Mutating an antibody Fv against a DsrH/TusB family protein

The target was a DsrH/TusB family sulfur metabolism protein from Acinetobacter.

Target sequence: MSYLYLIQADYVATEHALAQLKRVYQTGDAVVVMGDAVLHAQSFAFDHVYILEHDAQMLKTLPEQAQVISYAGFADLSLTYQHCMRFK

Starting Fv, with heavy (HC) and light (LC) chains each numbered sequentially: VH: QVHLEESGGGLVKPGGSLRLSCVASGFTFSTQDMSWIRQAPGKGLEWLSYINSDGSTVSNADSMKGRFTISRDNARSSLYLQVHSLRVEDTAVYYCARTFKYVDSFDLSFRHWGQGTLVTVSS VL: QSALTQPPSASGTPGQRVTISCSGSSSNIGSSNVHWYQQLPGTAPKLLIYSNKYLLSGVPDRFSGSRSGTSASLAISGLRSEDEADYYCAAWDDSLDAAVFGTGTKVTVL

The predicted pose of the binder on its target:
């Protein structure tokens, strides 16, 4: 049973959110990073990392594991996972 | 460190068959989509085939029809390409690649590549 | 026949800007994102630019990409000898139901 993690923390709080995510993340889980948290994108070294297209406009460099998704793509992704956990 | 290692290439006569293998490490193979891409000597890149993480979806280039079969063994972290009825024009370096497919479209990017295995088809 | 056409070569001296075009159609670049691959001599390709403009980790910021209409462009500013390589654009083609690569551009540093 896989989890979708939503990282919505502000820039300063994202380091703490990342530490919490690292403790719970398991194979097959996915991470969506949005808002100012995307400025930490290089630190989210997980197998399935997604960045909302609107927020990805702040980035020049994308981590090798990351994909950029639309809001429609995020909705489709959310239908794939039965459990969701938000980090603020 | 992500690593992909192809093997199984070699010299074969026209009409022959080979099974190409790709062993993956440094990532969770069973959650990742994969592709085969080839490059004829001195030529450009040609996408051949895609397989999703559980093997339920396969997409093949038209040039592959009836002669090449992609498969995977997640327990062995291995990707395969069975090639039949080889022709001289199939001479190429064959690469496996860790593939990201965009969530709501069939937009593929090839994130990590092996170093390739050479198939030479000659009489 | 390739669905994506690139100039066969491009050259410059160290420090110059080199631009590589990728011409496609409505069935590929016009409806899909473009990715760029660098192939250094004797090595496997590597992904350089993802989804039109995003640099992969470790790629110098003197590389840039853009997509407009049915065409895409890769630019290398501040050209260096280590940039000497073959460059390929790639996109999905809806009419071919396939990923397609451009014809490739050899960049030479003079």
């Amino acid at each position: 049973m896989s989890y979708l993690y939503l990282i919505q923390a502000d820039y300063v709080a994202t380091e703490h959110a990342l530490a919490q995510l690292k403790r719970v993340y398991q194979t097959g889980d996915a991470v969506v990073v949005m808002g100012d948290a995307v400025l930490h994108a290089q630190s989210f070294a997980f197998d399935h990392v997604y960045i909302l297209e609107h927020d990805a406009q702040m980035l020049k460099t994308l981590p090798e594991q990351a994909q950029v998704i639309s809001y429609a793509g995020f909705a489709d992704l959310s239908l794939t996972y039965q459990h969701c956990m938000r980090f603020k | 460190q992500v690593h992909l290692e192809e093997s199984g290439g070699g010299l074969v006569k026209p009409g022959g068959s080979l099974r190409l293998s790709c062993v993956a490490s440094g990532f969770t193979f069973s959650t990742q989509d994969m592709s085969w891409i080839r490059q004829a000597p001195g030529k450009g890149l040609e996408w051949l085939s895609y397989i999703n993480s559980d093997g339920s979806t396969v997409s093949n280039a038209d040039s592959m029809k009836g002669r090449f079969t992609i498969s995977r063994d997640n327990a062995r972290s291995s990707l395969y390409l069975q090639v039949h009825s080889l022709r001289v024009e199939d001479t190429a370096v064959y690469y496996c690649a860790r593939t990201f497919k965009y969530v709501d479209s069939f937009d593929l990017s090839f994130r990590h590549w092996g170093q390739g295995t050479l198939v030479t088809v000659s009489s | 026949q390739s669905a994506l056409t690139q100039p066969p070569s491009a050259s410059g001296t160290p420090g110059q800007r080199v631009t590589i075009s990728c011409s496609g159609s409505s069935s590929n670049i016009g409806s899909s994102n473009v990715h760029w691959y660098q192939q250094l001599p004797g090595t496997a390709p590597k992904l350089l630019i993802y989804s039109n403009k995003y640099l992969l980790s470790g790629v110098p910021d003197r590389f840039s990409g853009s997509r407009s209409g049915t065409s895409a462009s890769l630019a290398i500013s501040g050209l260096r000898s280590e940039d000497e390589a073959d460059y390929y654009c790639a996109a999905w083609d809806d009419s071919l139901d396939a990923a397609v690569f451009g014809t490739g551009t050899k960049v030479t540093v003079l």

Every structure and binding outcome here was a computer prediction, and nothing was measured.

Carrying aspartate in place of HC Phe100 and isoleucine in place of LC Tyr54, the first mutant was predicted to bind far more weakly than the starting design, which remained the reference. Phe100 had rested against the target's Gln65 and Gln67, and Tyr54 against its Ala56, Leu62 and Val68. With both rings gone, no reliable bound arrangement emerged. Lost packing was a plausible cause, but the two mutations could not be separated.

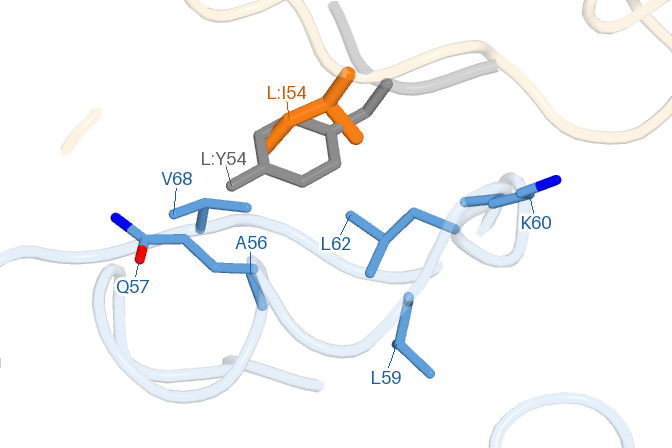
Isoleucine in place of LC Tyr54 near target Ala56, Leu62 and Val68, with the old side chain gray, the new one orange and the target's residues blue. Each close-up shows one of several predicted models, with close polar atoms joined by dashes; the discussion ignores those that don't recur across predictions.

Arginine in place of HC Ser105 seemed to help predicted binding, and this mutant became the reference. Neither residue at this CDR-H3 position touched the target consistently. LC Tyr50 picked up packing against target Val68, so the effect may have been indirect, but the contacts offered no firm explanation.

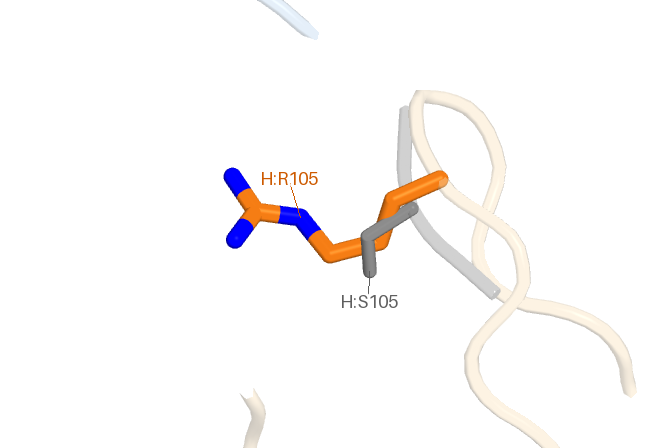
Arginine in place of HC Ser105, with no target residue near enough to draw.

Glutamate in place of HC Tyr102, with arginine in place of LC Tyr50, gave a worse predicted binder and was dropped. Both tyrosines had packed on target Val68 and hydrogen-bonded to its backbone, with Tyr102 also covering Ile69, and Tyr50 covering Leu62 and Gln67. Glu102 only grazed Gln67 and Val68, while Arg50 kept the Gln67 packing and bonded to the Ala66 backbone instead. Charged side chains probably suited this partly hydrophobic strand poorly.

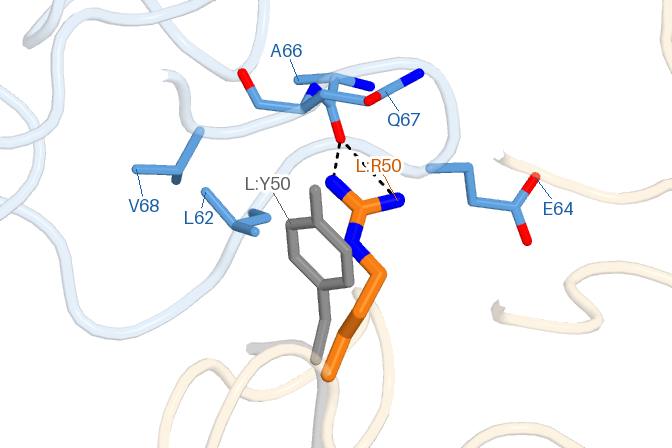
Arginine in place of LC Tyr50, near target Leu62, Ala66, Gln67 and Val68.

The mutant with methionine in place of LC Leu56 was compared with the reference, and its predicted binding was judged worse. Both side chains lay against target Glu64. Elsewhere, HC residues 102 to 104 gained contacts, but HC Phe100 and LC Tyr50 came off target Gln67, and HC Arg111 lost its hydrogen bond to the Ala66 backbone. The more flexible methionine may have shifted the fit, and Leu56 stayed.

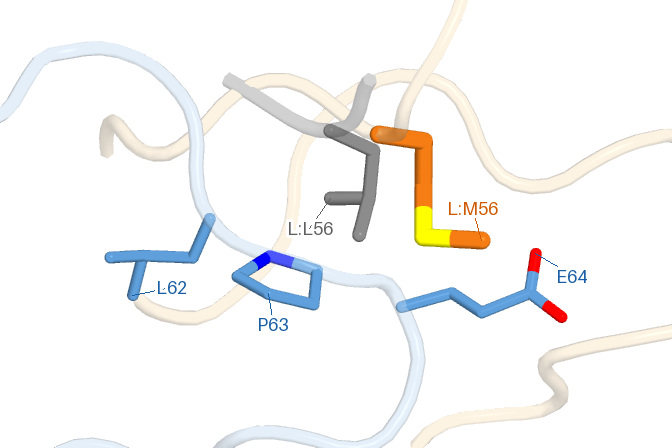
Methionine in place of LC Leu56, beside target Leu62, Pro63 and Glu64.

With serine in place of HC Thr28 and serine in place of LC Leu55, the binder was expected to hold the target far less avidly than the reference. Thr28 had hydrogen-bonded to target Asp47. Leu55 had paired its backbone with target Lys60 and Leu62 while its side chain leaned on Lys60. The mutant could not be placed with confidence and was discarded. Serine retains threonine's hydroxyl, so the leucine looked the likelier loss, though that was only an inference.

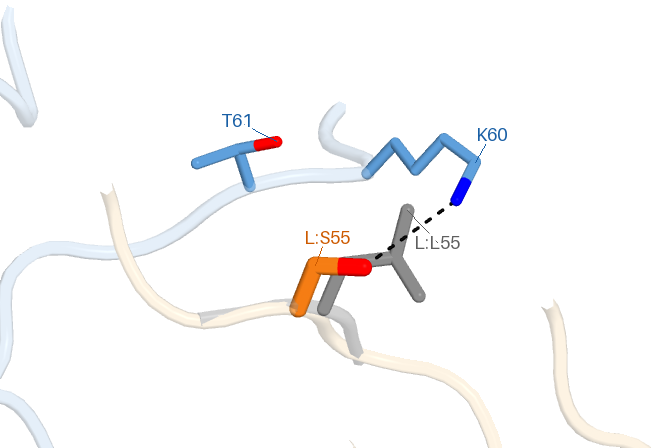
Serine in place of LC Leu55, beside target Lys60 and Thr61.

Carrying phenylalanine in place of LC Leu55, the binder was probably far weaker than the reference, which stood. The model again found no dependable complex. Phenylalanine is hydrophobic too, so this CDR-L2 position apparently needed leucine's shape, perhaps to sit against target Lys60 without disturbing the backbone pairing.

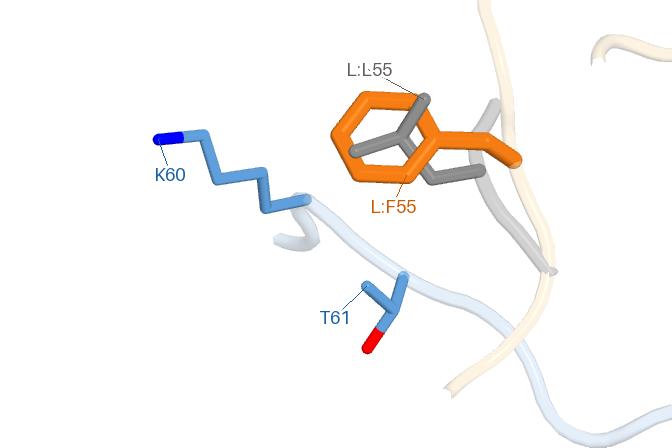
Phenylalanine in place of LC Leu55, next to target Lys60 and Thr61.

Isoleucine in place of HC Thr28, plus aspartate in place of HC Phe100, seemed to hurt in the model and was not kept. Lacking a hydroxyl, Ile28 lost the hydrogen bond to target Asp47 and merely brushed it and Thr27. Asp100 still reached target Gln67 but not Gln65. LC Leu56 also left target Glu64, and LC Ser57 lost its backbone bond to Leu62. Either mutation could have been responsible.

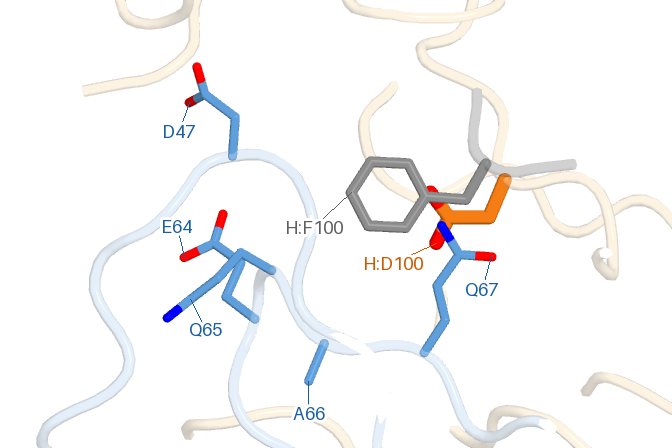
Aspartate in place of HC Phe100, near target Asp47, Gln65 and Gln67.

Isoleucine in place of HC Thr57, with glutamine in place of HC Tyr102, made a better predicted binder, and both were carried forward. Position 57, in CDR-H2, had no lasting target contact either way. Gln102 gave up the ring's packing on target Val68 and Ile69 but kept the hydrogen bond to the Val68 backbone. An amide can donate that bond, whereas a charged glutamate cannot. The ring therefore looked dispensable, although the source of the gain was unclear.

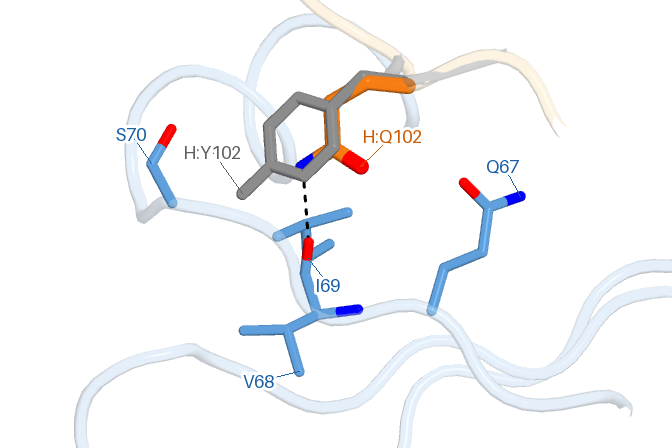
Glutamine in place of HC Tyr102, alongside target Gln67, Val68, Ile69 and Ser70.

The mutant with asparagine in place of HC Gln32 and methionine in place of HC Phe106 was judged better in predicted binding and became the reference. Position 32 only skimmed target Asp47 and His48 before and after, and position 106 made no steady contact. HC Val103 traded packing on target Ile69 for Asp76, while HC Asp104 came near Asp76, a normally unfavorable pairing of like charges. These contacts did not account for the improvement.

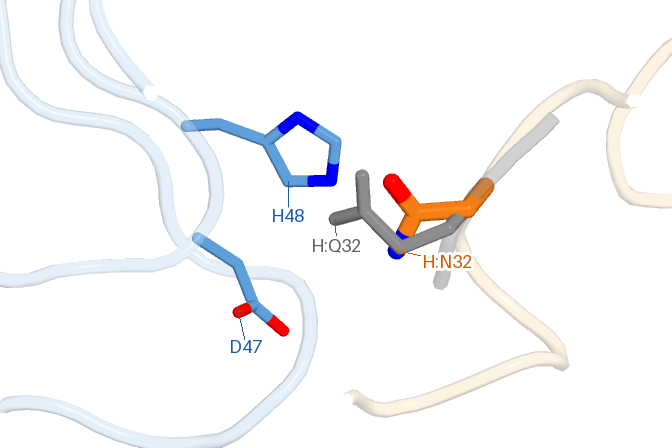
Asparagine in place of HC Gln32, near target Asp47 and His48.

With glutamine in place of LC Leu56, the binder was expected to bind much less avidly than the reference, and it was set aside. Leucine had packed on target Glu64, whereas the mutant yielded no trustworthy docking. Although glutamate is charged, its stem is hydrocarbon, and a nonpolar neighbor probably suited it better than an amide did.

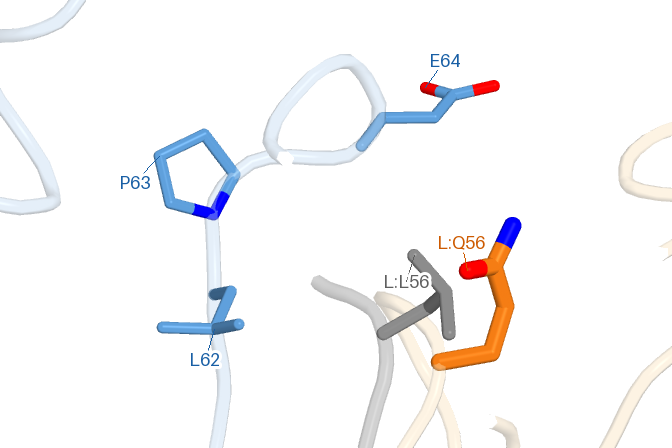
Glutamine in place of LC Leu56, near target Leu62, Pro63 and Glu64.

Carrying phenylalanine in place of LC Leu56, the binder was also probably far weaker, so leucine remained. The ring still met target Glu64, and HC Thr31 and LC Ser57 gained contacts. However, LC Tyr50 lost its Gln67 packing and its bond to the Val68 backbone, and HC Val103 left target Gly73. The bulkier side chain may have pushed the surrounding interface out of position.

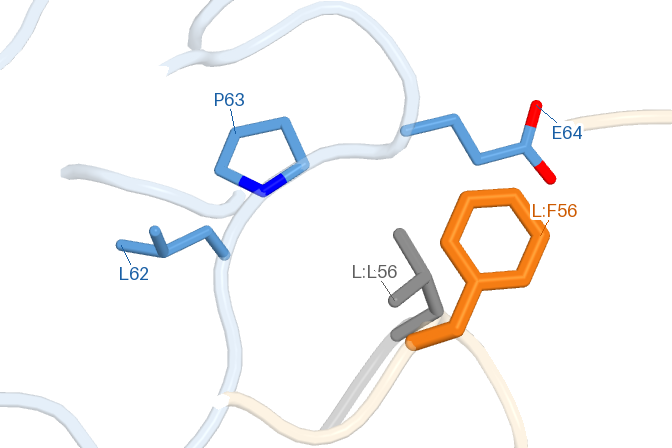
Phenylalanine in place of LC Leu56, by target Leu62, Pro63 and Glu64.

Arginine in place of LC Tyr50, this time alone, seemed to hurt predicted binding badly and was rejected. This framework tyrosine had covered target Leu62, Gln67 and Val68 and bonded to the Val68 backbone. Arginine replaced all that with a hydrogen bond to the Ala66 backbone, while HC Arg111 lost its own bond there. The two arginines may have competed, and the ring's broad packing was gone.

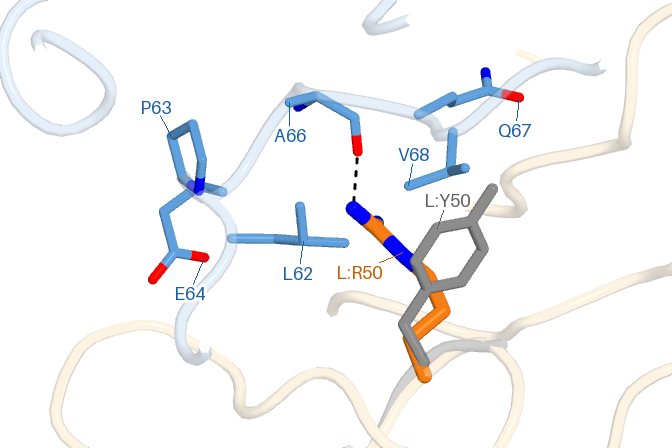
Arginine in place of LC Tyr50, among target Leu62, Glu64, Ala66, Gln67 and Val68.

Methionine in place of LC Leu56, with asparagine in place of LC Asp97, gave a better predicted binder and the new reference. Met56 packed on target Glu64 as leucine had, and position 97, in CDR-L3, stayed clear of the target. HC Arg98 gained a bond to the target's Asp47 backbone, HC Phe100 reached His48, and HC Lys101 bonded through its backbone to Gln67, while HC Thr31 and LC Ser57 each lost a hydrogen bond. Methionine alone had done worse in an earlier background, so removing the negative charge, or the intervening mutations, may have mattered.

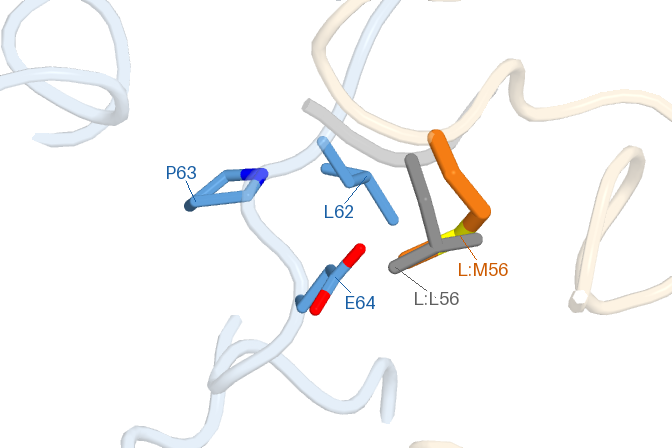
Methionine in place of LC Leu56, close to target Leu62, Pro63 and Glu64.

The mutant with serine in place of HC Phe100 and valine in place of LC Tyr54 was judged far worse in predicted binding and was dropped. Phe100 had spanned target His48, Gln65 and Gln67, and Tyr54 had covered Ala56, Leu62 and Val68. No convincing complex formed, presumably because such small side chains could not fill the space the rings left.

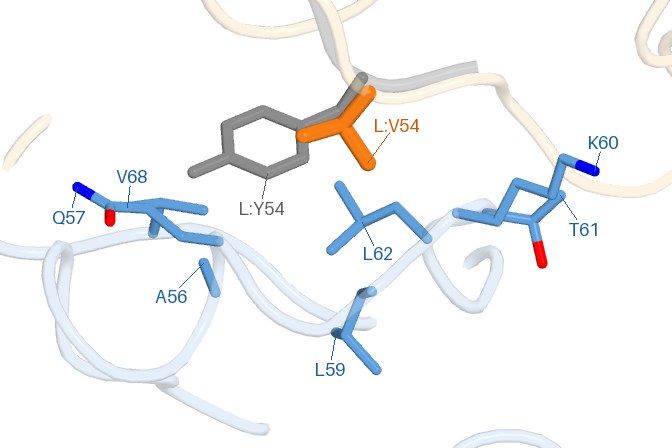
Valine in place of LC Tyr54, near target Ala56, Leu62 and Val68.

With phenylalanine in place of LC Tyr54 and aspartate in place of LC Ser57, the binder was expected to bind about as avidly as the reference, which was retained. Phe54 covered the same target Ala56, Leu62 and Val68, and Asp57 kept the backbone pairing with Leu62. LC Lys53 added a hydrogen bond to target Gln57. This suggested that position 54 relied on its ring more than its hydroxyl.

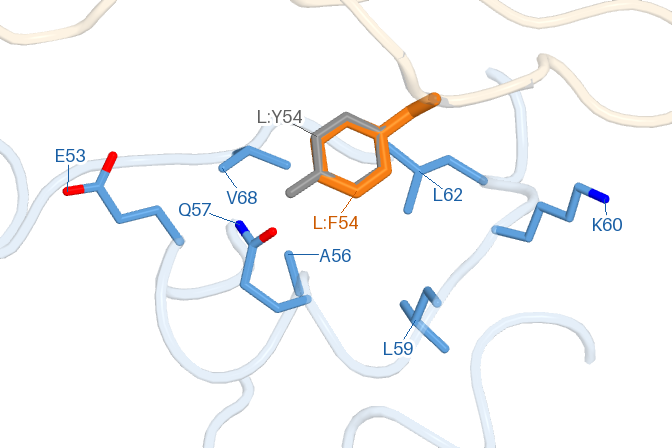
Phenylalanine in place of LC Tyr54, near target Ala56, Gln57, Leu62 and Val68.

Carrying isoleucine in place of LC Tyr54 and histidine in place of LC Leu55, the binder was probably much weaker, and neither mutation was kept. Ile54 reached only target Leu62. His55 held the backbone pairing with Leu62 but lost both the bond and the packing to Lys60. The recently gained HC Arg98 and Lys101 bonds also disappeared. Both mutations thinned the contacts of CDR-L2, so neither could be blamed alone.

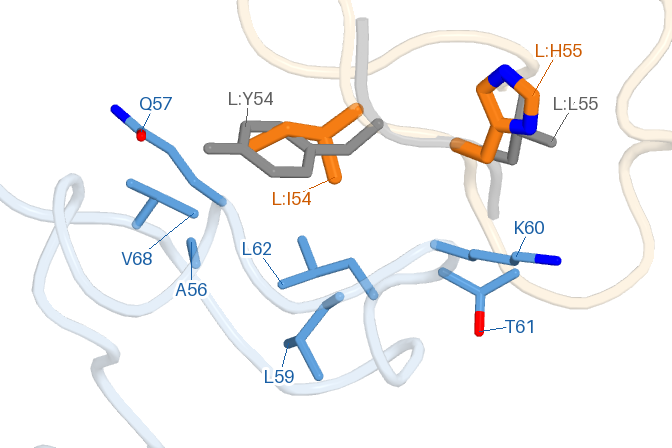
Isoleucine in place of LC Tyr54 and histidine in place of LC Leu55, near target Ala56, Lys60, Leu62 and Val68.

Threonine in place of LC Tyr54, with phenylalanine in place of LC Ser57, seemed to hurt predicted binding greatly, leaving the reference unchanged. Thr54 touched only target Leu62. Phe57 kept its backbone pairing and added packing on target Gln42, but LC Leu55 lost its backbone bond to Lys60. A short side chain at 54 again appeared unable to cover the hydrophobic patch, though Phe57 may have contributed.

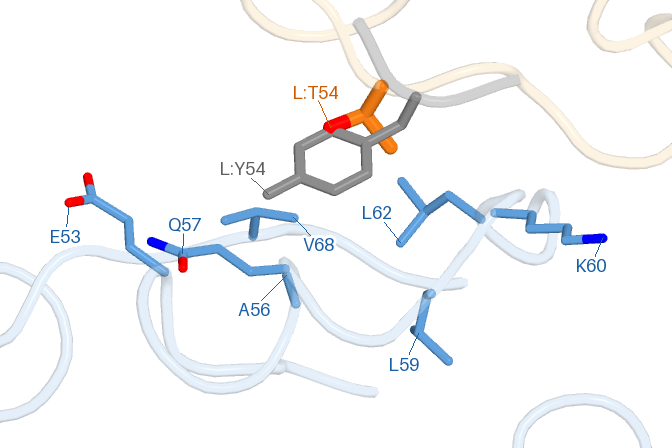
Threonine in place of LC Tyr54, near target Ala56, Lys60, Leu62 and Val68.

The best design overall was predicted to bind far better than the start, with a confidently modelled interface. It carried HC Asn32, Ile57, Gln102, Arg105 and Met106, plus LC Met56 and Asn97.

Final sequences: VH: QVHLEESGGGLVKPGGSLRLSCVASGFTFSTNDMSWIRQAPGKGLEWLSYINSDGSIVSNADSMKGRFTISRDNARSSLYLQVHSLRVEDTAVYYCARTFKQVDRMDLSFRHWGQGTLVTVSS VL: QSALTQPPSASGTPGQRVTISCSGSSSNIGSSNVHWYQQLPGTAPKLLIYSNKYLMSGVPDRFSGSRSGTSASLAISGLRSEDEADYYCAAWDDSLNAAVFGTGTKVTVL

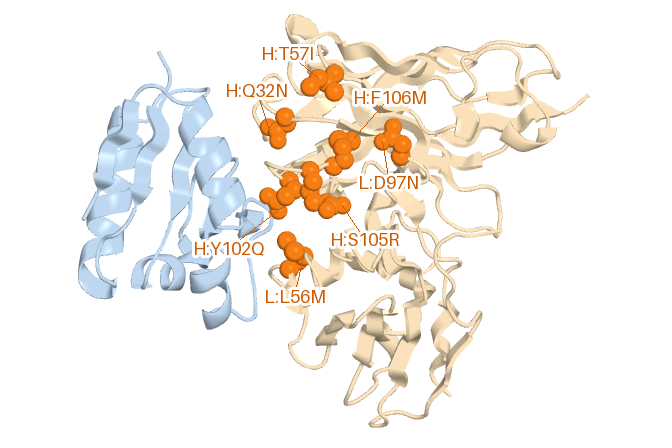
The whole final complex, with the target pale blue, the binder pale orange and the mutated side chains as orange spheres.

On the light chain, the predictions favored tyrosine at 50 against target Leu62, Gln67 and Val68, and an aromatic ring at 54 over Ala56, Leu62 and Val68. They favored leucine at 55, which with residue 57 paired its backbone to the target's Lys60 to Leu62 loop, and leucine or, depending on background, methionine at 56 against Glu64.

On the heavy chain, they favored phenylalanine at 100, a neutral hydrogen-bond donor at 102 for the target's Val68 backbone, and threonine at 28 for Asp47, though these were only tested in double mutants. HC Arg98, Lys101, Val103, Arg111 and His112 also carried contacts but were never varied. Several retained mutations lay outside direct contact, so such positions were worth exploring. The predictions argued against arginine at LC 50, phenylalanine at LC 55 or 56, glutamine at LC 56 and, less cleanly, smaller non-aromatic residues at LC 54 or HC 100.